# Mutating an antibody Fv against a bacterial DUF4258 domain-containing protein

The target, a DUF4258 domain-containing protein: MKLIYRKHAIIRMFERGIRDEDIRWVLSSGEIISDYPNDSPYPSRLILGWVDKNPIHVLTAQAEDDQMIVITAYRPDSKLWESDFKRKRP

The starting Fv: VH: QVQLVQSGAEVKKPGASVKVSCKAFGYTDKFYLIHWVRQAPGQGLEWVGWISFYRDETRYAQKFQGRVTMTRDTSISTAYMELSRLRSDDTAVYYCARNKTFDPNILGSWGQGTMVTVSS VL: DIQMTQSPSSVSASVGDRVTIACQASQYISNYLNWYQQRPGKAPQLLIYATSNLQSGVPSRFSGSGSGTDFTLTINSLQPEDFATYYCQQKYNGAVTFGGGTKLEIK

A model of the two together, with the target as the first chain:
């Protein structure tokens, strides 16, 4: 499985201090919290993972040729997400 | 490819504990999980849980909470599953399996299995 | 937990036949459905992941389809080495769960 970062994802990771190692950990151990089967060109999903008790969200899609695309990554805002970071606050 | 080699068969009495090992050979990155899955004679597959090598984190199926402990030794690439207070219905082949890279949900490589027999 | 129901529990078929095995989830699992092959006396092996993606080394006569709750494994032009038990498995939310298995017997 080859990991391909979109430009936007790289920029957000730099701005938020999210390392490649953190992304690989989230993708290898995280939990799917949202599913977007109609996304184009590939279905996408939002993954929640934790690095040193800090939540990280990764939006990813499986592409052809054993590739996984990192569309974006961010540190979810506790004002927008419930305390488990799985559901948005009302 | 990655190979998973498990410890040998065990015979135990009810009330005892068993500790099964699973050693990884070949190229392995540090971000993988080792799942444990058991199969009673003539029955289907039952997930026990997983342990992460990277962060020493675990997740257990609810059925095994309080009876199972998973540990690892990263220096020898070995995972362990210990099941306590054994009963006759714990008799099964216990498999370890490594997840497919970047997907914790896909059990890509499997060990050969360890038969655990619990009898009086 | 998400219950996985496989059907049939066993099937007999001849070399060259097309065989279809069904798997139904008790709730929506998108496409997070995997298939494993277990030959007698051997460990399971990954066959198909994410509904339709063949694992490396798996012959093209195997295919998977479905979405949501209903999934199918198809073996075209059955070969003698396909004698095995097949399990579906989901991990969408919660614990990993497996179907009860389908034993394929070759006449």
């Amino acid at each position: 499985m080859k990991l391909i970062y979109r430009k936007h994802a790289i920029i957000r990771m730099f701005e938020r201090g999210i390392r490649d190692e953190d992304i690989r950990w989230v993708l290898s151990s995280g939990e799917i919290i949202s599913d977007y089967p109609n996304d184009s060109p590939y279905p996408s999903r939002l993954i929640l993972g934790w690095v040193d008790k800090n939540p990280i969200h990764v939006l990813t899609a499986q592409a052809e040729d054993d590739q996984m695309i990192v569309i974006t990554a961010y540190r979810p805002d506790s004002k927008l997400w419930e305390s488990d970071f799985k559901r948005k606050r009302p | 490819q990655v190979q998973l080699v498990q410890s040998g068969a065990e015979v135990k009495k009810p009330g005892a504990s068993v500790k099964v090992s699973c050693k990884a050979f070949g190229y392995t990155d540090k971000f993988y999980l080792i799942h444990w899955v058991r199969q009673a004679p003539g029955q289907g597959l039952e997930w026990v849980g997983w342990i992460s090598f990277y962060r020493d984190e675990t997740r257990y199926a609810q059925k095994f909470q309080g009876r199972v402990t998973m540990t690892r030794d990263t220096s020898i690439s070995t995972a362990y599953m210990e099941l306590s207070r054994l009963r006759s219905d714990d008799t099964a082949v216990y498999y370890c399996a490594r997840n497919k890279t970047f997907d914790p949900n896909i059990l890509g490589s499997w060990g050969q299995g360890t038969m655990v027999t619990v009898s009086s | 937990d998400i219950q996985m129901t496989q059907s049939p529990s066993s099937v007999s078929a001849s070399v060259g036949d097309r065989v279809t095995i069904a798997c139904q989830a008790s709730q929506y699992i998108s496409n997070y459905l995997n298939w494993y092959q277990q030959r007698p006396g051997k460990a399971p092996q990954l066959l198909i992941y994410a509904t339709s993606n063949l694992q490396s080394g798996v012959p093209s006569r195997f295919s998977g389809s479905g979405s949501g709750t209903d999934f199918t494994l198809t073996i075209n032009s059955l070969q003698p080495e396909d004698f095995a038990t097949y399990y579906c498995q989901q991990k969408y939310n919660g614990a990993v769960t497996f179907g009860g298995g389908t034993k394929l017997e070759i006449k």

The heavy chain covers a target helix bearing Glu21, Arg24, Trp25, Leu27, Ser28 and Ser29. It also reaches target Asp52 and a hydrophobic patch that includes target Met1, Leu3 and Met68. The light chain meets the target's strands at Ile32, Asp35 and Arg45.

Every structure and outcome here is computed, and none comes from an assay. Numbering is sequential along each chain. Each mutant is made from and compared with the template, the best design so far.

## Light Tyr49Trp

Does light Tyr49Trp give the target a stronger partner than the starting template? No, the prediction is an equivalent one, so the template stays.

This framework tyrosine has no consistent contact with the target. Tryptophan reaches target Gln62, while light Tyr28 loses its hydrogen bond to target Asp35. The gain and loss may cancel.

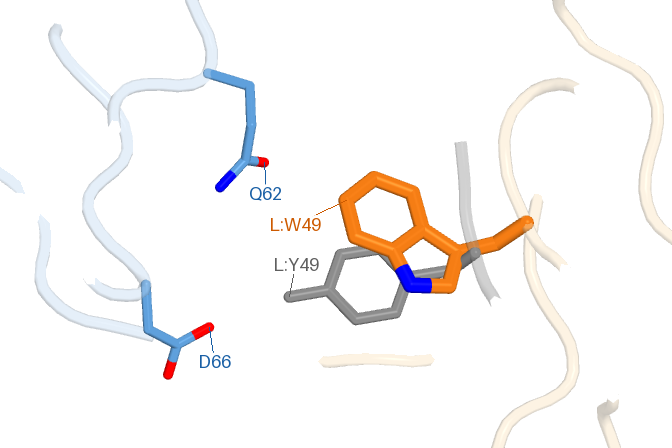
Light Tyr49Trp with target Gln62 and Asp66; close-ups show the old side chain in gray, the new in orange and target residues in blue. In every panel, a dashed line is a polar contact in that particular model; the text counts only contacts that most of the models share.

## Heavy Leu33Ser + Asn105Gln

Does heavy Leu33Ser + Asn105Gln make a better, worse or equivalent binder? A worse one, as modelled.

In CDR-H1, leucine rests against target Ser29, whereas the smaller serine only grazes Ser28 and Ser29. Heavy Tyr54 also stops packing against target Glu21. In CDR-H3, glutamine packs against target Ile32, which asparagine hardly reaches. Heavy Lys100 gains contact with target Met1 and a salt bridge to target Asp66, which also accepts a hydrogen bond from light Tyr49. New contacts evidently do not guarantee a gain.

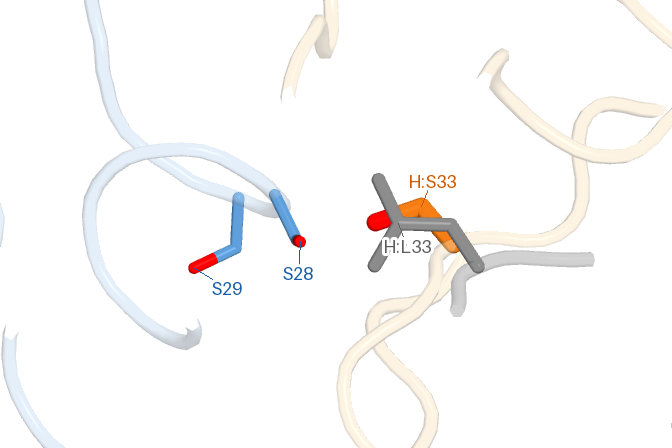
Heavy Leu33Ser with target Ser28 and Ser29.

## Heavy Glu57Tyr + Phe102Asp

Is binding preserved, improved or reduced following heavy Glu57Tyr + Phe102Asp? Predicted binding is greatly reduced.

In the template, heavy Glu57 lies against target Trp25, and heavy Phe102 of CDR-H3 nestles among target Met1, Leu3, Arg24, Leu27 and Met68. The mutant cannot be placed reliably. A carboxylate probably suits that largely hydrophobic patch poorly, though either mutation may contribute.

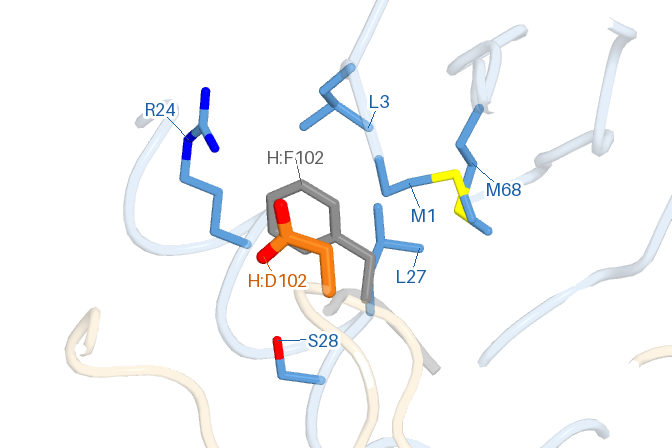
Heavy Phe102Asp, laid onto the template's pose, with target Met1, Leu3, Arg24, Leu27 and Met68.

## Heavy Pro104Val + light Ser30His

Does the target gain a stronger partner from heavy Pro104Val + light Ser30His? No, a far weaker one is predicted.

The CDR-H3 proline sits against target Ser28 and Ser29, and the CDR-L1 serine hydrogen-bonds to target Asp35. No dependable pose emerges for the mutant. Valine may loosen a loop that proline restrains, or histidine may be too bulky for serine's place.

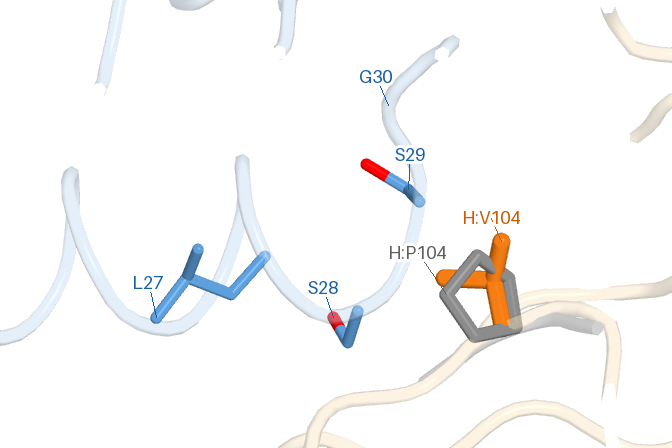
Heavy Pro104Val with target Leu27, Ser28, Ser29 and Gly30.

## Heavy Arg55Tyr

How does heavy Arg55Tyr rate: better, worse or equivalent? It is computed to be a far worse binder.

This CDR-H2 arginine lies along target Trp25 and Val51 and forms a salt bridge with Asp52. With tyrosine, the complex is uncertain. A ring can pack but supplies no positive charge, suggesting that arginine's charge or flexible reach matters here.

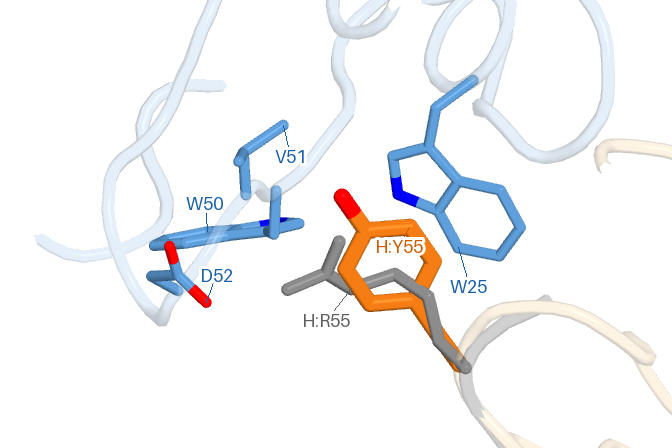
Heavy Arg55Tyr with target Trp25, Trp50, Val51 and Asp52.

## Light Tyr92Trp

Does light Tyr92Trp preserve, improve or reduce binding? It improves predicted binding, and this mutant becomes the template.

The CDR-L3 tyrosine packs only against target Asp35. Tryptophan spans target Ile32, Ser34 and Asp35, and light Tyr32 adds packing against that same aspartate. The larger ring probably helps by covering more of the strand.

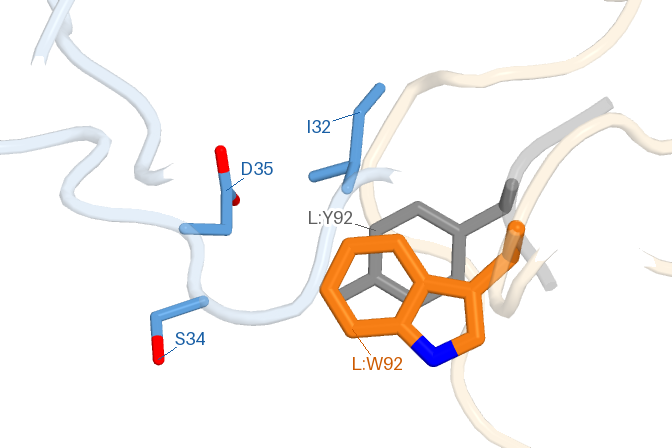
Light Tyr92Trp with target Ile32, Ser34 and Asp35.

## Heavy Arg55Phe + Asp103Asn + light Asn93Ile

Would heavy Arg55Phe + Asp103Asn + light Asn93Ile be a stronger partner than the template? No, it is expected to be much weaker.

In the template, heavy Asp103 only brushes target Leu27, and light Asn93 skims target Glu31 and Ile32. The mutant has no trustworthy pose. Losing heavy Arg55's salt bridge to target Asp52 is a plausible cause, given the tyrosine result, but the mutations are not separated.

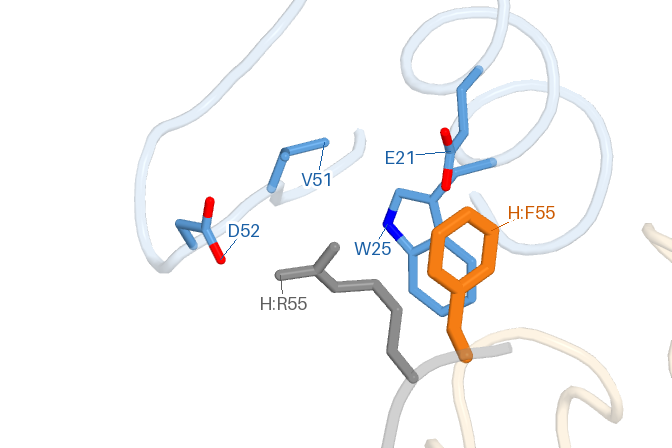
Heavy Arg55Phe with target Glu21, Trp25, Val51 and Asp52.

## Heavy Ser52Phe + Arg55Phe

Is heavy Ser52Phe + Arg55Phe a better, worse or equivalent binder? Far worse, by prediction.

Both original CDR-H2 residues touch target Trp25, and the arginine pairs with target Asp52. The mutant docks differently: heavy Phe52 meets target Ile10, Ile11 and Phe14, and heavy Phe55 meets target Lys7, Ile10 and Ile11. The rings may fit the original site badly and settle on another hydrophobic surface.

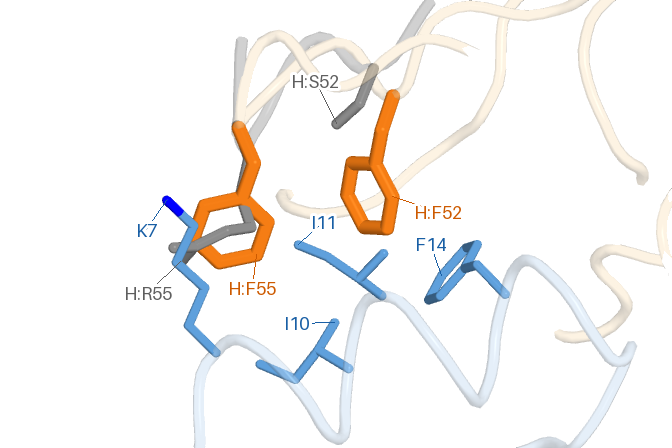
Heavy Ser52Phe + Arg55Phe with target Lys7, Ile10, Ile11 and Phe14, the template laid onto the mutant's pose.

## Heavy Lys30Thr + Phe31Tyr

After heavy Lys30Thr + Phe31Tyr, is binding preserved, improved or reduced? Modelled binding is reduced.

In CDR-H1, threonine gives up lysine's salt bridge to target Glu21. Phenylalanine packs against target Glu21, Arg24 and Trp25, while tyrosine keeps only Glu21 of these and makes a backbone hydrogen bond to target Ser28. The lost charge pair, the thinner packing or both could be responsible.

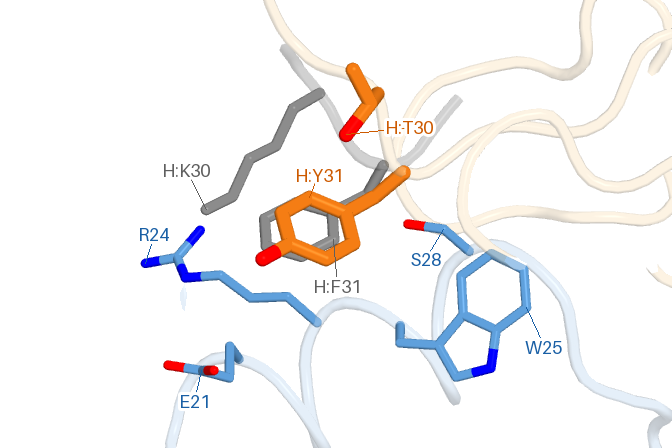
Heavy Lys30Thr + Phe31Tyr with target Glu21, Arg24, Trp25 and Ser28.

## Heavy Pro104Leu

Does heavy Pro104Leu offer the target a stronger partner? No, a far weaker one is computed.

Proline touches target Ser28 and Ser29, and leucine adds Leu27, Gly30, Ile32 and Ile47. Light Tyr32 trades packing against target Asp35 for a hydrogen bond to target Arg45. These contacts do not explain the drop. Proline's hold on the CDR-H3 backbone may be what matters, which would also fit the valine mutant.

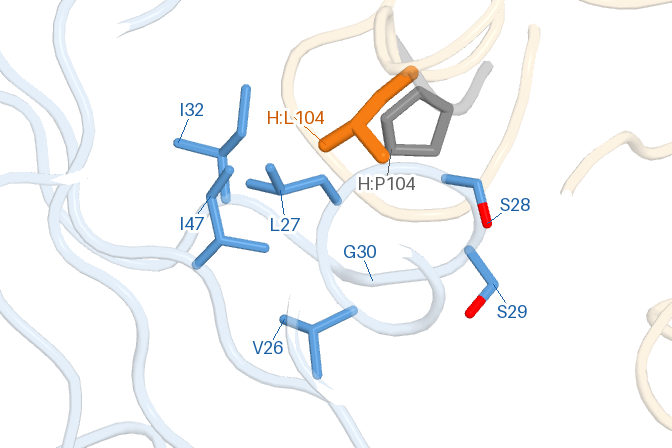
Heavy Pro104Leu with target Leu27, Ser28, Ser29, Gly30, Ile32 and Ile47.

## Light Gly94Glu

Better binder, worse binder or equivalent: which is light Gly94Glu? Equivalent in the prediction, so glycine stays.

This CDR-L3 glycine scarcely reaches target Glu31, and glutamate finds no lasting contact. The added charge probably stays in solvent.

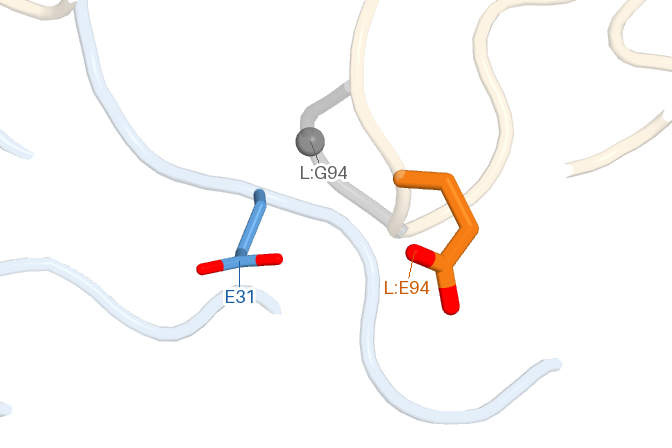
Light Gly94Glu with target Glu31.

## Heavy Phe31Lys

Is binding preserved, improved or reduced by heavy Phe31Lys? It is predicted to be sharply reduced.

The ring lies across target Glu21, Arg24 and Trp25, and with lysine no reliable complex emerges. Even with a glutamate nearby, a flexible charged chain seems a poor substitute for a flat hydrophobic face on this helix.

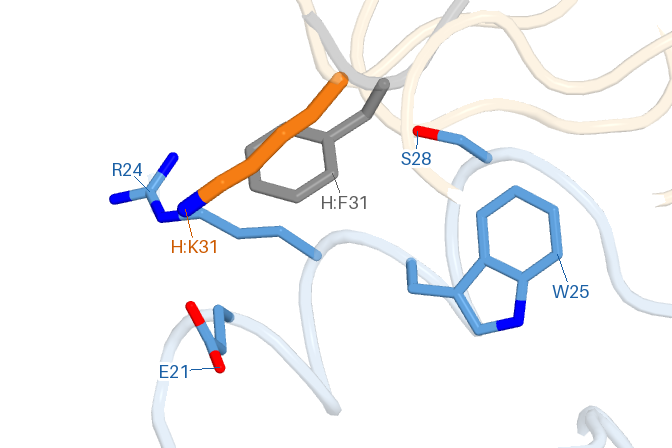
Heavy Phe31Lys with target Glu21, Arg24, Trp25 and Ser28.

## Heavy Phe102Ile + light Asn93Asp

Does heavy Phe102Ile + light Asn93Asp yield a stronger partner? No, a much weaker one is expected.

The mutant's placement is uncertain. Isoleucine is hydrophobic but may not fill the ring's space among target Met1, Leu3, Arg24, Leu27 and Met68. Alternatively, aspartate may be repelled by target Glu31, which light Asn93 just brushes.

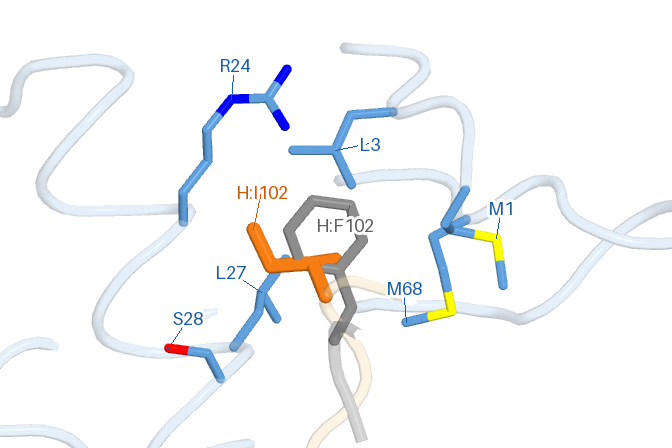
Heavy Phe102Ile with target Met1, Leu3, Arg24, Leu27 and Met68.

## Light Tyr32Arg + Trp92Arg

Does light Tyr32Arg + Trp92Arg make a better, worse or equivalent binder? A far better one is predicted, and both arginines enter the template.

In CDR-L1, tyrosine packs against target Ile32, Asp35 and Arg45 and hydrogen-bonds to Asp35. Light Arg32 still packs against target Ile32, hydrogen-bonds to its backbone and forms a salt bridge with target Asp35. Light Arg92 gives up tryptophan's strand packing and only grazes target Glu31.

Elsewhere, heavy Asp103 gains a backbone-to-backbone hydrogen bond with target Leu27, light Asn93 gains a backbone hydrogen bond to target Glu31, and heavy Pro104 swaps target Ser28 for Gly30. Heavy Lys30 loses its salt bridge to target Glu21, and light Tyr28 its hydrogen bond to target Asp35.

Light Arg32 looks well suited to a strand offering both backbone and carboxylate, but neither mutation is tested alone.

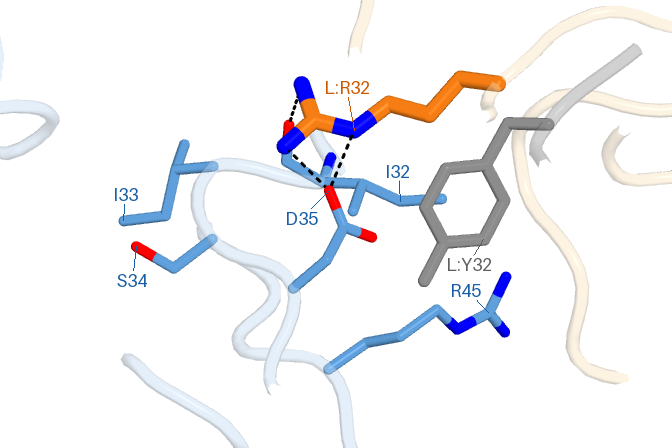
Light Tyr32Arg with target Ile32, Ile33, Ser34, Asp35 and Arg45.

## Heavy Tyr54Phe + light Arg32Leu

Following heavy Tyr54Phe + light Arg32Leu, is binding preserved, improved or reduced? Computed binding is greatly reduced.

In CDR-H2, phenylalanine packs against target Glu21 and Trp25 but lacks tyrosine's hydrogen bond to Glu21. Leucine still touches target Ile32, without arginine's hydrogen bond or salt bridge. Heavy Arg55 switches from target Asp52 to Asp22, and heavy Asp103 loses its bond to target Leu27. Packing apparently cannot replace the polar links, though each mutation's share is unknown.

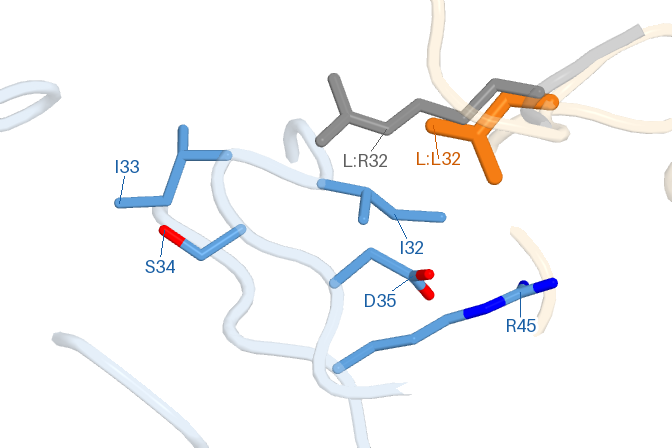
Light Arg32Leu with target Ile32, Ile33, Ser34, Asp35 and Arg45.

## Heavy Tyr32Phe + Trp50Ser + Ser52Gly

Does heavy Tyr32Phe + Trp50Ser + Ser52Gly give the target a stronger partner? Yes, a stronger one is predicted, and all three join the template.

Heavy Tyr32 skims target Ser28, and phenylalanine skims both Trp25 and Ser28. Heavy position 50 has no consistent contact before or after. Glycine hardly reaches target Trp25, where serine packs. The contacts do not explain the gain, although smaller side chains might let neighboring loops settle better.

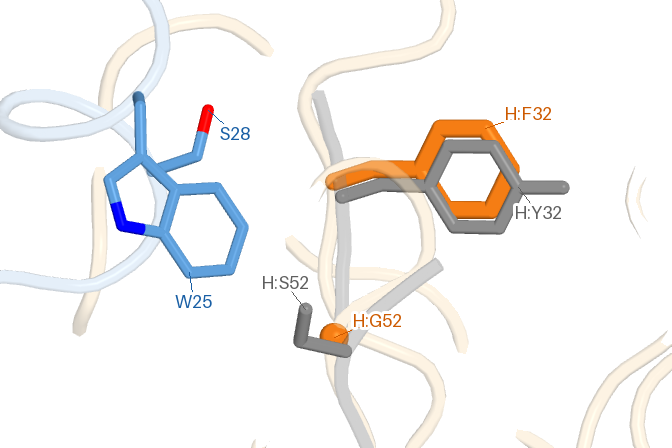
Heavy Tyr32Phe + Ser52Gly with target Trp25 and Ser28.

## Heavy Tyr54Lys + Phe102Asp + Pro104Leu

How does heavy Tyr54Lys + Phe102Asp + Pro104Leu rate: better, worse or equivalent? It is modelled as a far worse binder.

In the template, the tyrosine engages target Glu21 and Trp25, the phenylalanine occupies the hydrophobic patch, and the proline meets target Leu27, Ser29, Gly30 and Ile32. The mutant cannot be positioned with confidence. Heavy Pro104Leu alone is very costly in an earlier template, and charges in place of two packed rings probably add to that.

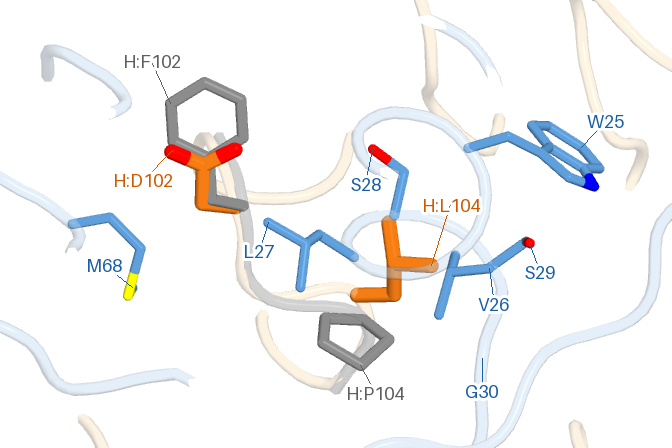
Heavy Phe102Asp + Pro104Leu, laid onto the template's pose, with target Trp25 through Gly30 and Met68.

## The final design

The best design carries heavy Tyr32Phe + Trp50Ser + Ser52Gly and light Tyr32Arg + Tyr92Arg. It is predicted to bind far better than the starting Fv, with a confidently modelled interface.

Its sequence: VH: QVQLVQSGAEVKKPGASVKVSCKAFGYTDKFFLIHWVRQAPGQGLEWVGSIGFYRDETRYAQKFQGRVTMTRDTSISTAYMELSRLRSDDTAVYYCARNKTFDPNILGSWGQGTMVTVSS VL: DIQMTQSPSSVSASVGDRVTIACQASQYISNRLNWYQQRPGKAPQLLIYATSNLQSGVPSRFSGSGSGTDFTLTINSLQPEDFATYYCQQKRNGAVTFGGGTKLEIK

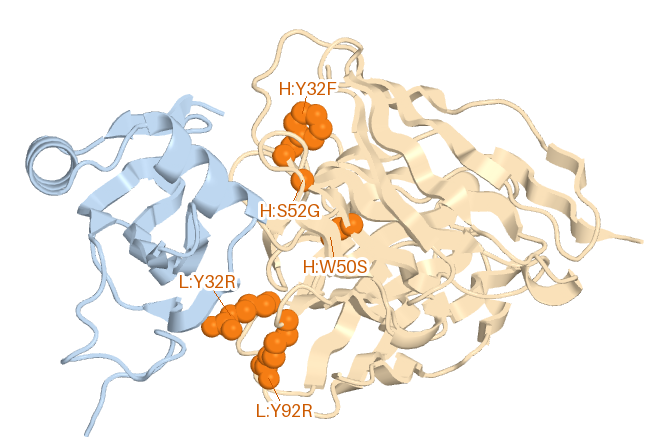
The whole final complex, with the target pale blue, the binder pale orange and side chains that differ from the start as orange spheres.

## What this target wants

On the target helix, the predictions favor aromatic rings against Glu21 and Trp25: heavy Phe31, and heavy Tyr54 with its hydrogen bond to target Glu21. Beside them they favor hydrophobic heavy Leu33 and long, positive heavy Arg55, which pairs with target Asp52 despite lying near target Arg19.

In CDR-H3, they favor heavy Phe102 against target Met1, Leu3, Leu27 and Met68, and a rigid proline at heavy 104. Between these, heavy Asp103 bonds to the backbone of target Leu27 and forms a salt bridge with target Arg45.

On the target strand, they favor a positive hydrogen-bond donor: light Arg32, introduced together with light Arg92, reaches both target Asp35 and the backbone of target Ile32. Small residues at heavy 50 and 52 are favored as a set with heavy Phe32, while the mutations tried at light 49 and 94 make little difference.

The clearest things to avoid are lysine at heavy 31, an aromatic ring at heavy 55 and leucine at heavy 104. Combined mutants also argue against aspartate or isoleucine at heavy 102, and against stripping the polar groups from heavy 54 and light 32.